User: What chemical problem does this site on the transcriptional repressor SdpR pose for a nanobody?

Expert: The site spans helix and loop, mixing aromatic and aliphatic side chains with charged and polar ones. A binder has to cover greasy surface without stranding polar groups. All structures and binding effects here are computed, not measured.

User: These are the sequences, each numbered sequentially rather than by an antibody scheme.

Target: MNDVFKALSDPTRRKILELLKQREMSAGEIASYFQISKPSISHHLAILKSCELVIDQREGQSIIYRLNMTVFQEAVKWIFDFCRKEEASHESEDAAFDSDVGPSDPTLR

Starting nanobody: QVQLQESGGGLVQAGGSLRLSCAASGHTDSLPNMGWFRQAPGKEREFVGAILLLTGSTSYADSVKDRFTISRDNAKNTVYLEMNNLKPEDTAVYYCAAQKPGSTDRTDPSKYDYWGQGTQVTVSS

Structure prediction before any mutation:
């Protein structure tokens, strides 16, 4: 989580994420959208992968990248929770399931 | 999949200006770039310039840099070639082209997957 915001601060990395939102791509395909070198694109992808914003998968001779929407959603949730006055009620969400289900009893209409 | 249509060609006197348009339609999502090529009679198709559609970065052949400018209108999926200080040697059929993702070689016409029909530009002396 802590490096997610640093990764998002770079405009090239944000544009890479916009591309991957549309479909998965190899590093070579991603590089074709920019005027910077393929090694520079690979460096940006390594940063995005290190904070788990992207996932790579080997497909034959190529490595294919795609978004990890779970990490994006966790970052958005953290920002949302940070802006609320109920910060304490969310500190247990690191692994916890909603604990408030037990006594519910639907009455028939 | 992708259709390209050039327009704006015609006859112009040397020293004049002309603006070509290339409208893209179909599955234009995520095209990396569009390029301009030209072919004079008896010659091979040669690179004029290209624009990266994500970043707006442009590149040009040495023979036309400082005279030609490529721009894009994102709302219309249209790329323009502004040609200034035209010379008789600029006379050619001008083609718009686009690449699928994967190649970073923007100057080689064999690397382009989609082509327009071409528009004639004639520069009289």
């Amino acid at each position: 989580m802590n490096d997610v915001f640093k990764a998002l601060s770079d405009p090239t990395r944000r544009k890479i994420l916009e591309l991957l939102k549309q479909r998965e791509m190899s590093a070579g395909e991603i590089a074709s959208y920019f005027q910077i070198s393929k090694p520079s694109i690979s460096h940006h992808l390594a940063i995005l992968k290190s904070c788990e914003l992207v996932i790579d998968q080997r497909e034959g001779q190529s490595i294919i990248y795609r978004l990890n929407m779970t990490v994006f959603q966790e970052a958005v949730k953290w920002i949302f929770d940070f802006c609320r006055k109920e910060e304490a009620s969310h500190e247990s969400e690191d692994a916890a399931f909603d604990s408030d289900v037990g006594p519910s009893d639907p009455t028939l209409r | 999949q992708v259709q390209l249509q050039e327009s704006g060609g015609g006859l112009v006197q040397a020293g004049g200006s002309l603006r070509l348009s290339c409208a893209a339609s179909g599955h234009t999502d995520s095209l990396p770039n569009m390029g301009w090529f030209r072919q004079a009679p008896g010659k091979e198709r040669e690179f004029v310039g290209a624009i990266l559609l994500l970043t707006g970065s442009t590149s040009y052949a040495d023979s036309v840099k400082d005279r030609f400018t490529i721009s894009r209108d994102n709302a219309k999926n249209t790329v323009y070639l502004e040609m200034n200080n035209l010379k008789p040697e600029d006379t050619a059929v001008y083609y718009c082209a686009a690449q699928k993702p994967g190649s970073t070689d923007r100057t080689d016409p064999s690397k382009y997957d989609y082509w327009g029909q071409g528009t004639q530009v004639t520069v009289s002396s």

What happens when the nanobody's Pro32 goes to Leu and Pro101 to Thr?

Expert: The variant ranks far worse, with no reliable pose. Pro32 in CDR1 lay against target Ser32 and Tyr33, and Pro101 in CDR3 against target Glu29 and Tyr33. Prolines supply both nonpolar surface and loop stiffness, and either loss could matter.

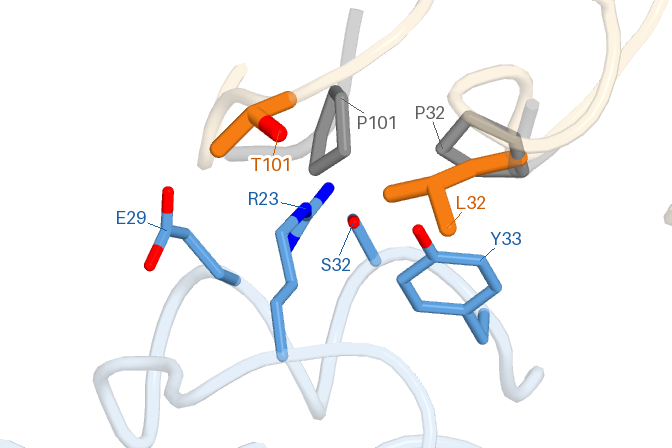
Pro32 to Leu and Pro101 to Thr overlaid on the earlier pose near target Ser32 and Tyr33, with old side chains gray, new ones orange and target residues blue. These views use one predicted model apiece and draw its polar contacts as dashes; a bond that most other predictions lack is treated as absent in the text.

User: What about Thr55 to Val in CDR2?

Expert: Predicted binding is improved, and Val55 is kept. Threonine only grazed target Lys15, Tyr33 and Phe34, whereas valine rests against Lys15 and Phe34. A methyl in place of a hydroxyl probably suits that nonpolar surface. The binder's Asp29 also gains a salt bridge to target Arg23.

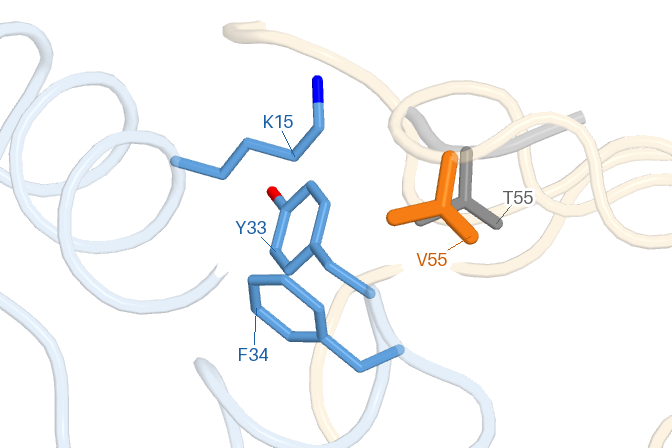
Thr55 to Val beside target Lys15, Tyr33 and Phe34.

User: And Asp29 to Glu with Ser30 to Ile, in CDR1?

Expert: This ranks better, so both carry forward. The binder's Glu29 maintains the salt bridge to target Arg23. Ile30 gives up serine's side-chain hydrogen bond to target Gln22, but keeps the backbone bonds to Gln22 and Tyr33 and nestles against both. The added packing may help, though neither change is tested alone.

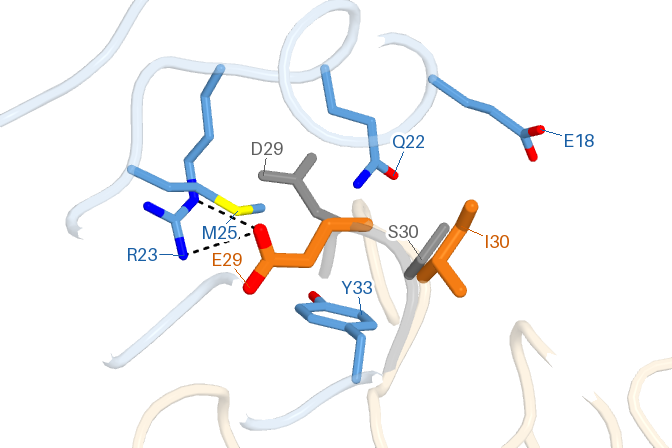
Asp29 to Glu and Ser30 to Ile near target Gln22, Arg23 and Tyr33.

User: How do Leu31 to Tyr and Ser103 to Phe fare?

Expert: Predicted binding is sharply reduced. Like their predecessors, the new residues only skim target Tyr33 and Ser32, respectively. Meanwhile the binder's Ile30 loses its packing against Tyr33, and its Thr104 leaves Ser32, suggesting that the bulk disturbs the loops.

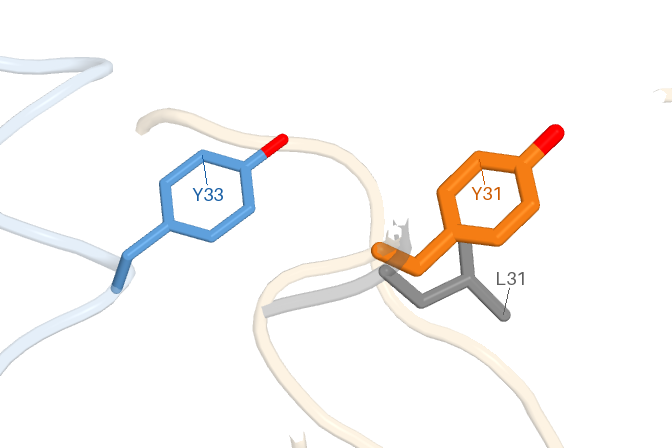
Leu31 to Tyr beside target Tyr33.

User: Next is Gly102 to Pro in CDR3.

Expert: It ranks worse than the best design so far. Glycine's backbone hydrogen-bonded to target Ser32; proline, which has no amide hydrogen, leans on target Glu29 instead. The binder's Ser103 picks up a backbone bond to Ser32, but its Thr104 loses contact, so the loop seems to shift unfavorably.

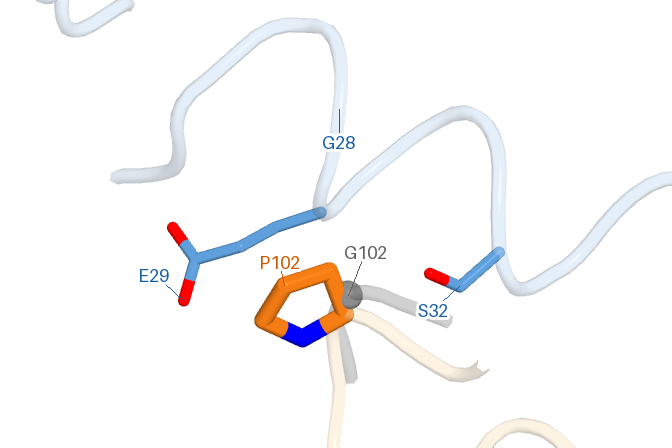
Gly102 to Pro near target Gly28, Glu29 and Ser32.

User: What does Leu52 to Met do in CDR2?

Expert: It reduces predicted binding. Methionine keeps leucine's contacts with target Phe34 and Gln35 and adds Tyr33. However, the binder's Thr104 and Arg106 lose their hold on target Ser32, so the longer side chain may cost more in CDR3 than it gains locally.

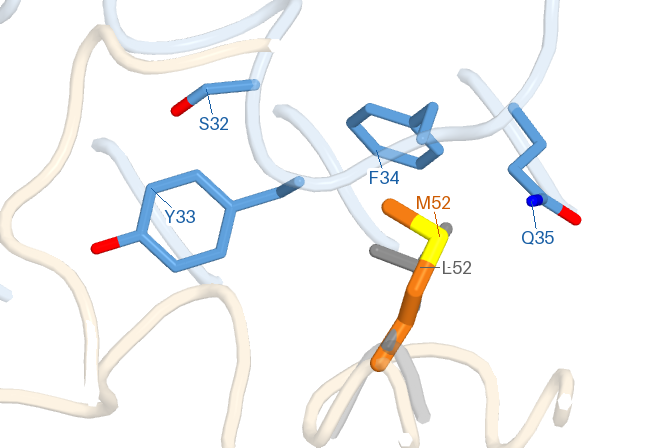
Leu52 to Met near target Tyr33, Phe34 and Gln35.

User: And Thr104 to Ile in CDR3?

Expert: Predicted binding is essentially unchanged, and threonine stays. Both side chains sit against target Ser32, so the hydroxyl appears dispensable and the extra carbon unrewarded.

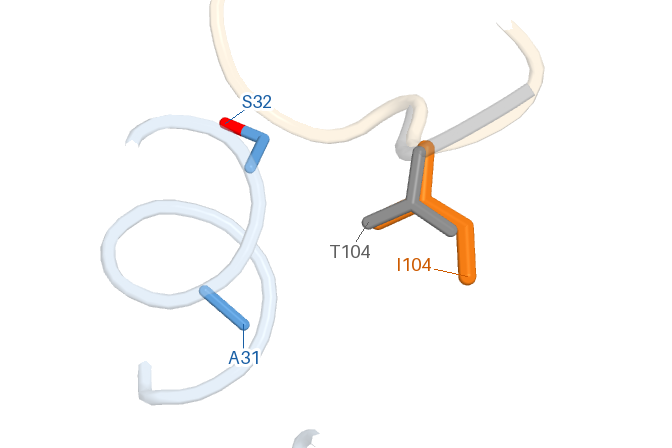
Thr104 to Ile beside target Ala31 and Ser32.

User: Suppose Leu52 goes to Thr and Gly102 to Arg.

Expert: The pair ranks far worse. Thr52 still meets target Gln35 but no longer Phe34, and Arg102 lacks glycine's bond to target Ser32. The binder's Asn33 bonds to the Ser32 backbone while its Arg106 lets go, and its Ser57 loses a bond to Gln35. Either change could drive this rearrangement.

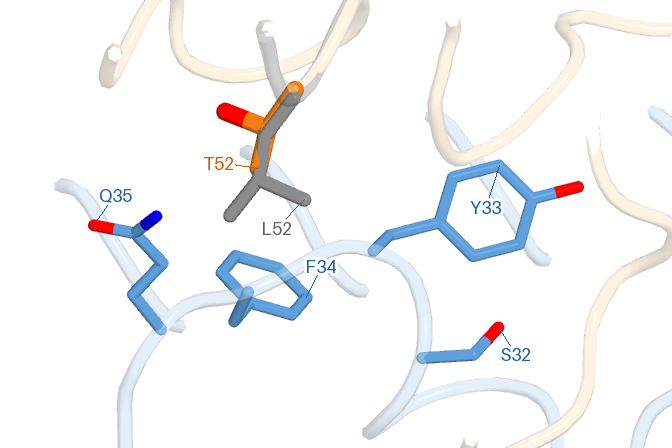
Leu52 to Thr near target Phe34 and Gln35.

User: What about Pro101 to Thr with Gly102 to Asp?

Expert: This ranks much worse, and the complex cannot be placed with confidence. The original residues covered target Glu29 and Tyr33 and bonded to Ser32. An acid near the target's Glu29 might be repelled, but that is conjecture without a dependable structure.

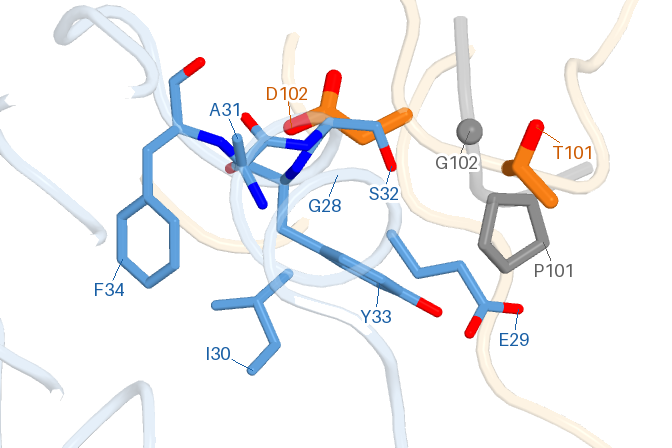
Pro101 to Thr and Gly102 to Asp overlaid on the earlier pose near target Glu29, Ser32 and Tyr33.

User: And Ser57 to Thr in CDR2, with Pro101 to Thr?

Expert: Predicted binding drops steeply. Thr57 touches target Gln35 without serine's hydrogen bond, while Thr101 leaves target Tyr33 and hardly reaches target Glu29. The binder's Ile30, Pro32 and Thr104 also lose packing. Every variant with Thr101 fares badly, which suggests proline matters, although that change never comes alone.

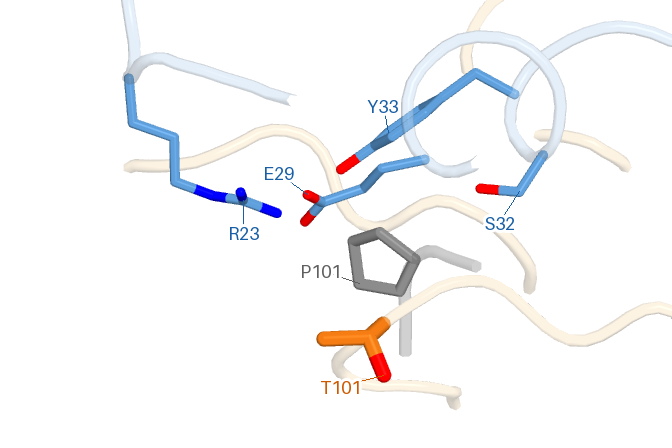
Pro101 to Thr near target Glu29, Ser32 and Tyr33.

User: How about Leu54 to Gln in CDR2 and Arg106 to Lys in CDR3?

Expert: Together they rank far worse. Leu54 lay among target Lys15, Leu19, Tyr33 and Phe34; polar glutamine loses Leu19 and Phe34. Lysine preserves arginine's charge but not its hydrogen bond to the target's Ser32 backbone. Both losses plausibly contribute.

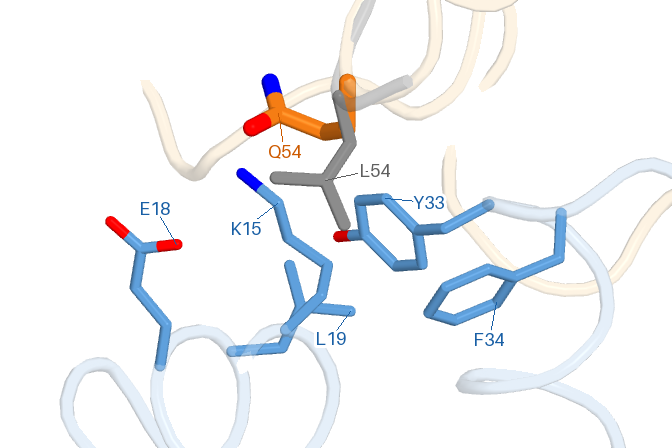
Leu54 to Gln among target Lys15, Leu19, Tyr33 and Phe34.

User: What happens with Gly102 to Ala?

Expert: The design ranks worse. Even a methyl group costs the backbone bond to target Ser32. Since alanine still has an amide hydrogen, this position probably needs glycine's small size or backbone freedom, which also fits the proline, arginine and aspartate results.

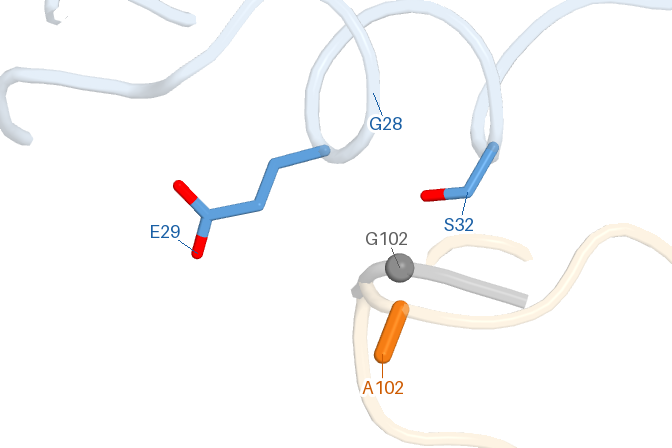
Gly102 to Ala near target Gly28, Glu29 and Ser32.

User: And Leu54 to Tyr?

Expert: Predicted binding is reduced. Tyrosine retains leucine's contacts with target Lys15, Leu19, Tyr33 and Phe34, and adds a hydrogen bond to the Lys15 backbone. The contacts do not explain the decline; perhaps a compact aliphatic group fits better.

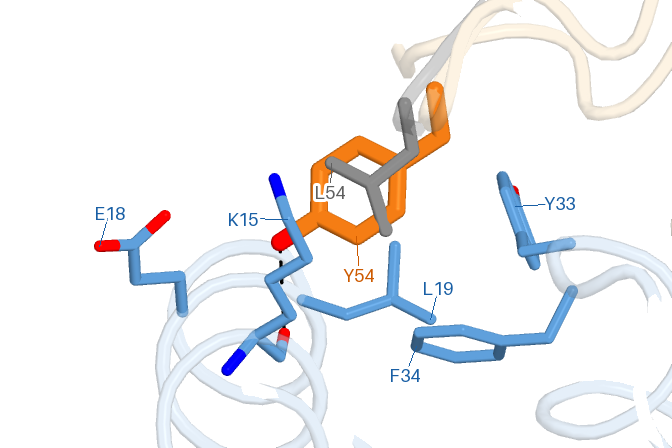
Leu54 to Tyr among target Lys15, Leu19, Tyr33 and Phe34.

User: What about Ser57 to His with Ser103 to Thr?

Expert: This ranks better, and both join the best design so far. His57 lies against target Gln35 in place of serine's hydrogen bond, while position 103 still only brushes target Ser32. The ring may offer a broader contact, but this round cannot divide the credit.

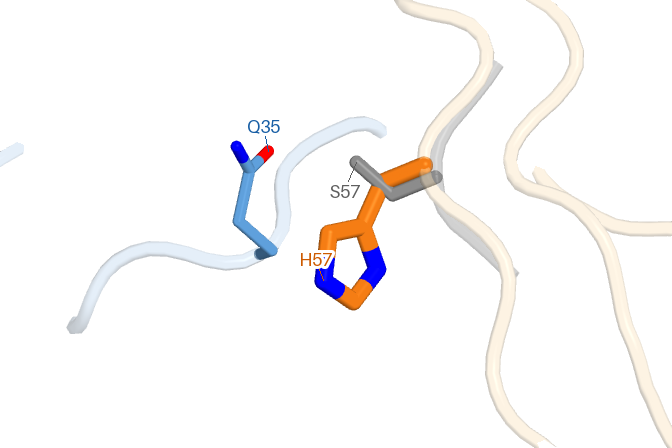
Ser57 to His beside target Gln35.

User: Next, the binder's Glu29 goes to Ile and Leu31 to Gly.

Expert: Predicted binding is greatly reduced. Ile29 touches target Gln22 but cannot form the salt bridge to Arg23. The binder's Ile30 also loses its backbone bond to Gln22 and its packing against target Tyr33. Gly31 remains peripheral, though it may loosen CDR1.

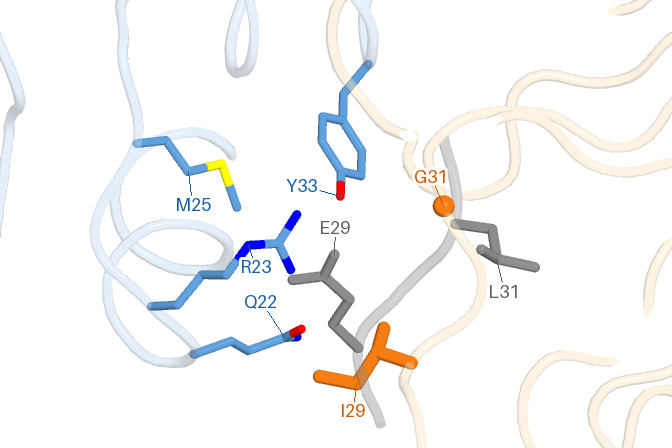
Glu29 to Ile and Leu31 to Gly near target Gln22, Arg23 and Tyr33.

User: And the same Glu29 to Ser, with Leu31 to Thr?

Expert: That ranks far worse, yielding no trustworthy binding geometry. Serine removes the charge that paired with target Arg23, a likely cost, but replacing Leu31 at the fringe of target Tyr33 may also contribute.

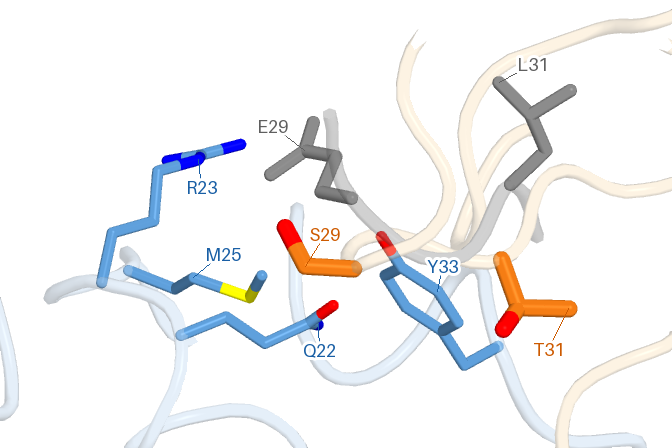
Glu29 to Ser and Leu31 to Thr overlaid on the earlier pose near target Arg23 and Tyr33.

User: How do Pro32 to Ala and Leu54 to Ser fare?

Expert: They rank much worse, and the pose is uncertain. Pro32 covered target Tyr33, and Leu54 the patch around target Leu19 and Phe34. Shrinking both presumably removes too much nonpolar surface.

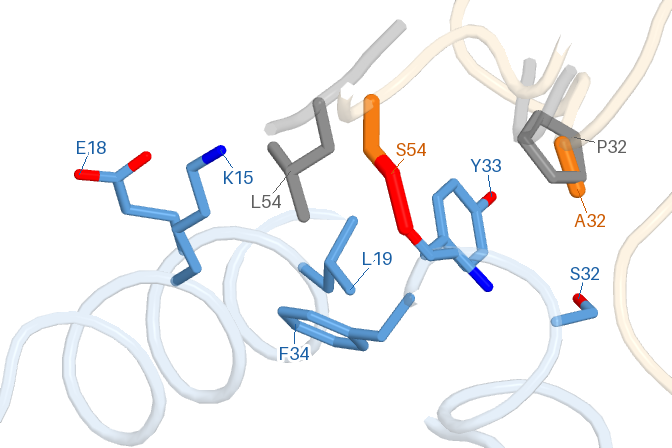
Pro32 to Ala and Leu54 to Ser near target Leu19, Tyr33 and Phe34.

User: What does Leu31 to Tyr do alone?

Expert: It reduces predicted binding. Either residue makes only marginal contact with target Tyr33, yet the binder's Ile30 again loses its packing there. Leu31 may therefore help position its neighbor.

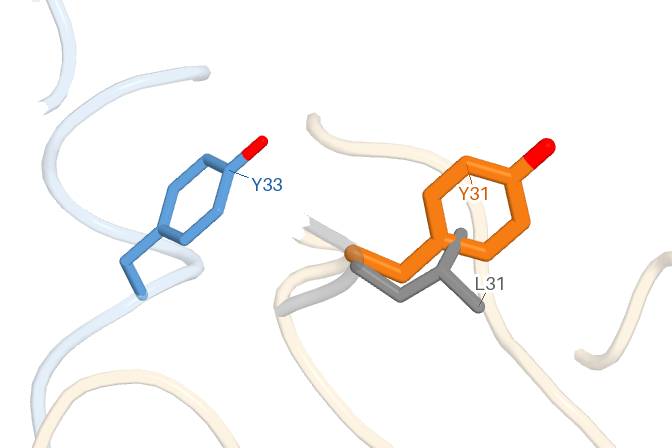
Leu31 to Tyr on its own, beside target Tyr33.

User: And Ile30 to Leu with Leu31 to Met?

Expert: The variant ranks worse. Leu30 keeps the backbone bond to target Tyr33, but trades isoleucine's other contacts with Gln22 and Tyr33 for Arg23, and the binder's Glu29 loses its salt bridge. Met31 stays marginal. Shape seems to matter in CDR1, though either change could be responsible.

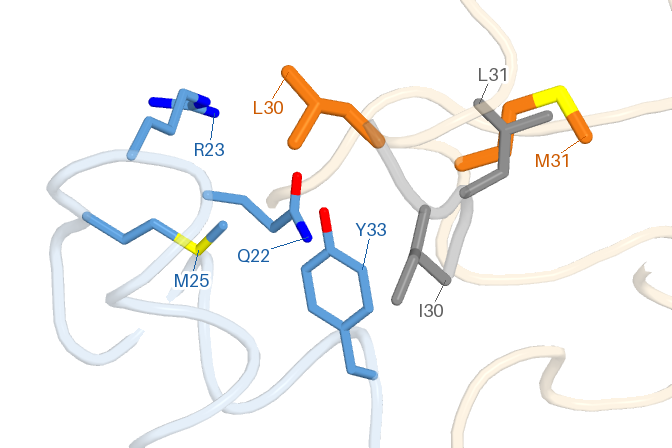
Ile30 to Leu and Leu31 to Met near target Gln22, Arg23 and Tyr33.

User: Which design is best overall?

Expert: The one combining Asp29 to Glu, Ser30 to Ile, Thr55 to Val, Ser57 to His and Ser103 to Thr. It ranks far better than the start, with a confidently predicted interface.

Final nanobody: QVQLQESGGGLVQAGGSLRLSCAASGHTEILPNMGWFRQAPGKEREFVGAILLLVGHTSYADSVKDRFTISRDNAKNTVYLEMNNLKPEDTAVYYCAAQKPGTTDRTDPSKYDYWGQGTQVTVSS

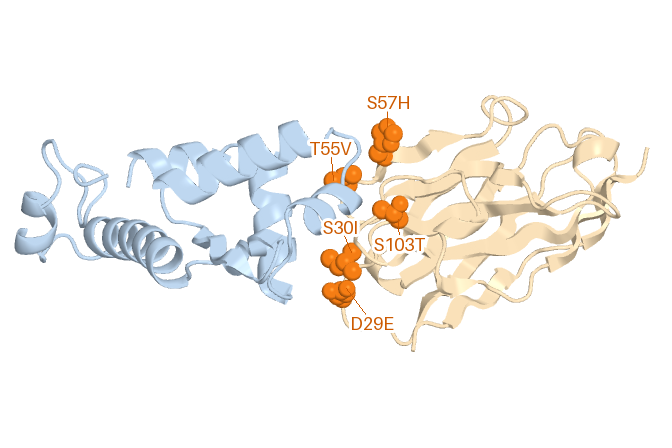
The final complex, with the target pale blue, the binder pale orange and side chains that differ from the start as orange spheres.

User: What does this target want from a binder?

Expert: The predictions favor a snug nonpolar cover over the target's Tyr33 and Phe34, supplied by the binder's Ile30, Pro32, Leu52, Leu54, Val55 and Pro101. Around it, they favor an acid at binder position 29 for target Arg23, and Gly102 and Arg106 hydrogen-bonding to target Ser32. His57 suits target Gln35, and position 104 accepts threonine or isoleucine, though several of these preferences rest on paired changes.

They disfavor adding a side chain at 102, making 54 polar or aromatic, and replacing Leu52, either proline or even the peripheral Leu31. An extra contact is a poor bargain when it unsettles the neighboring ones.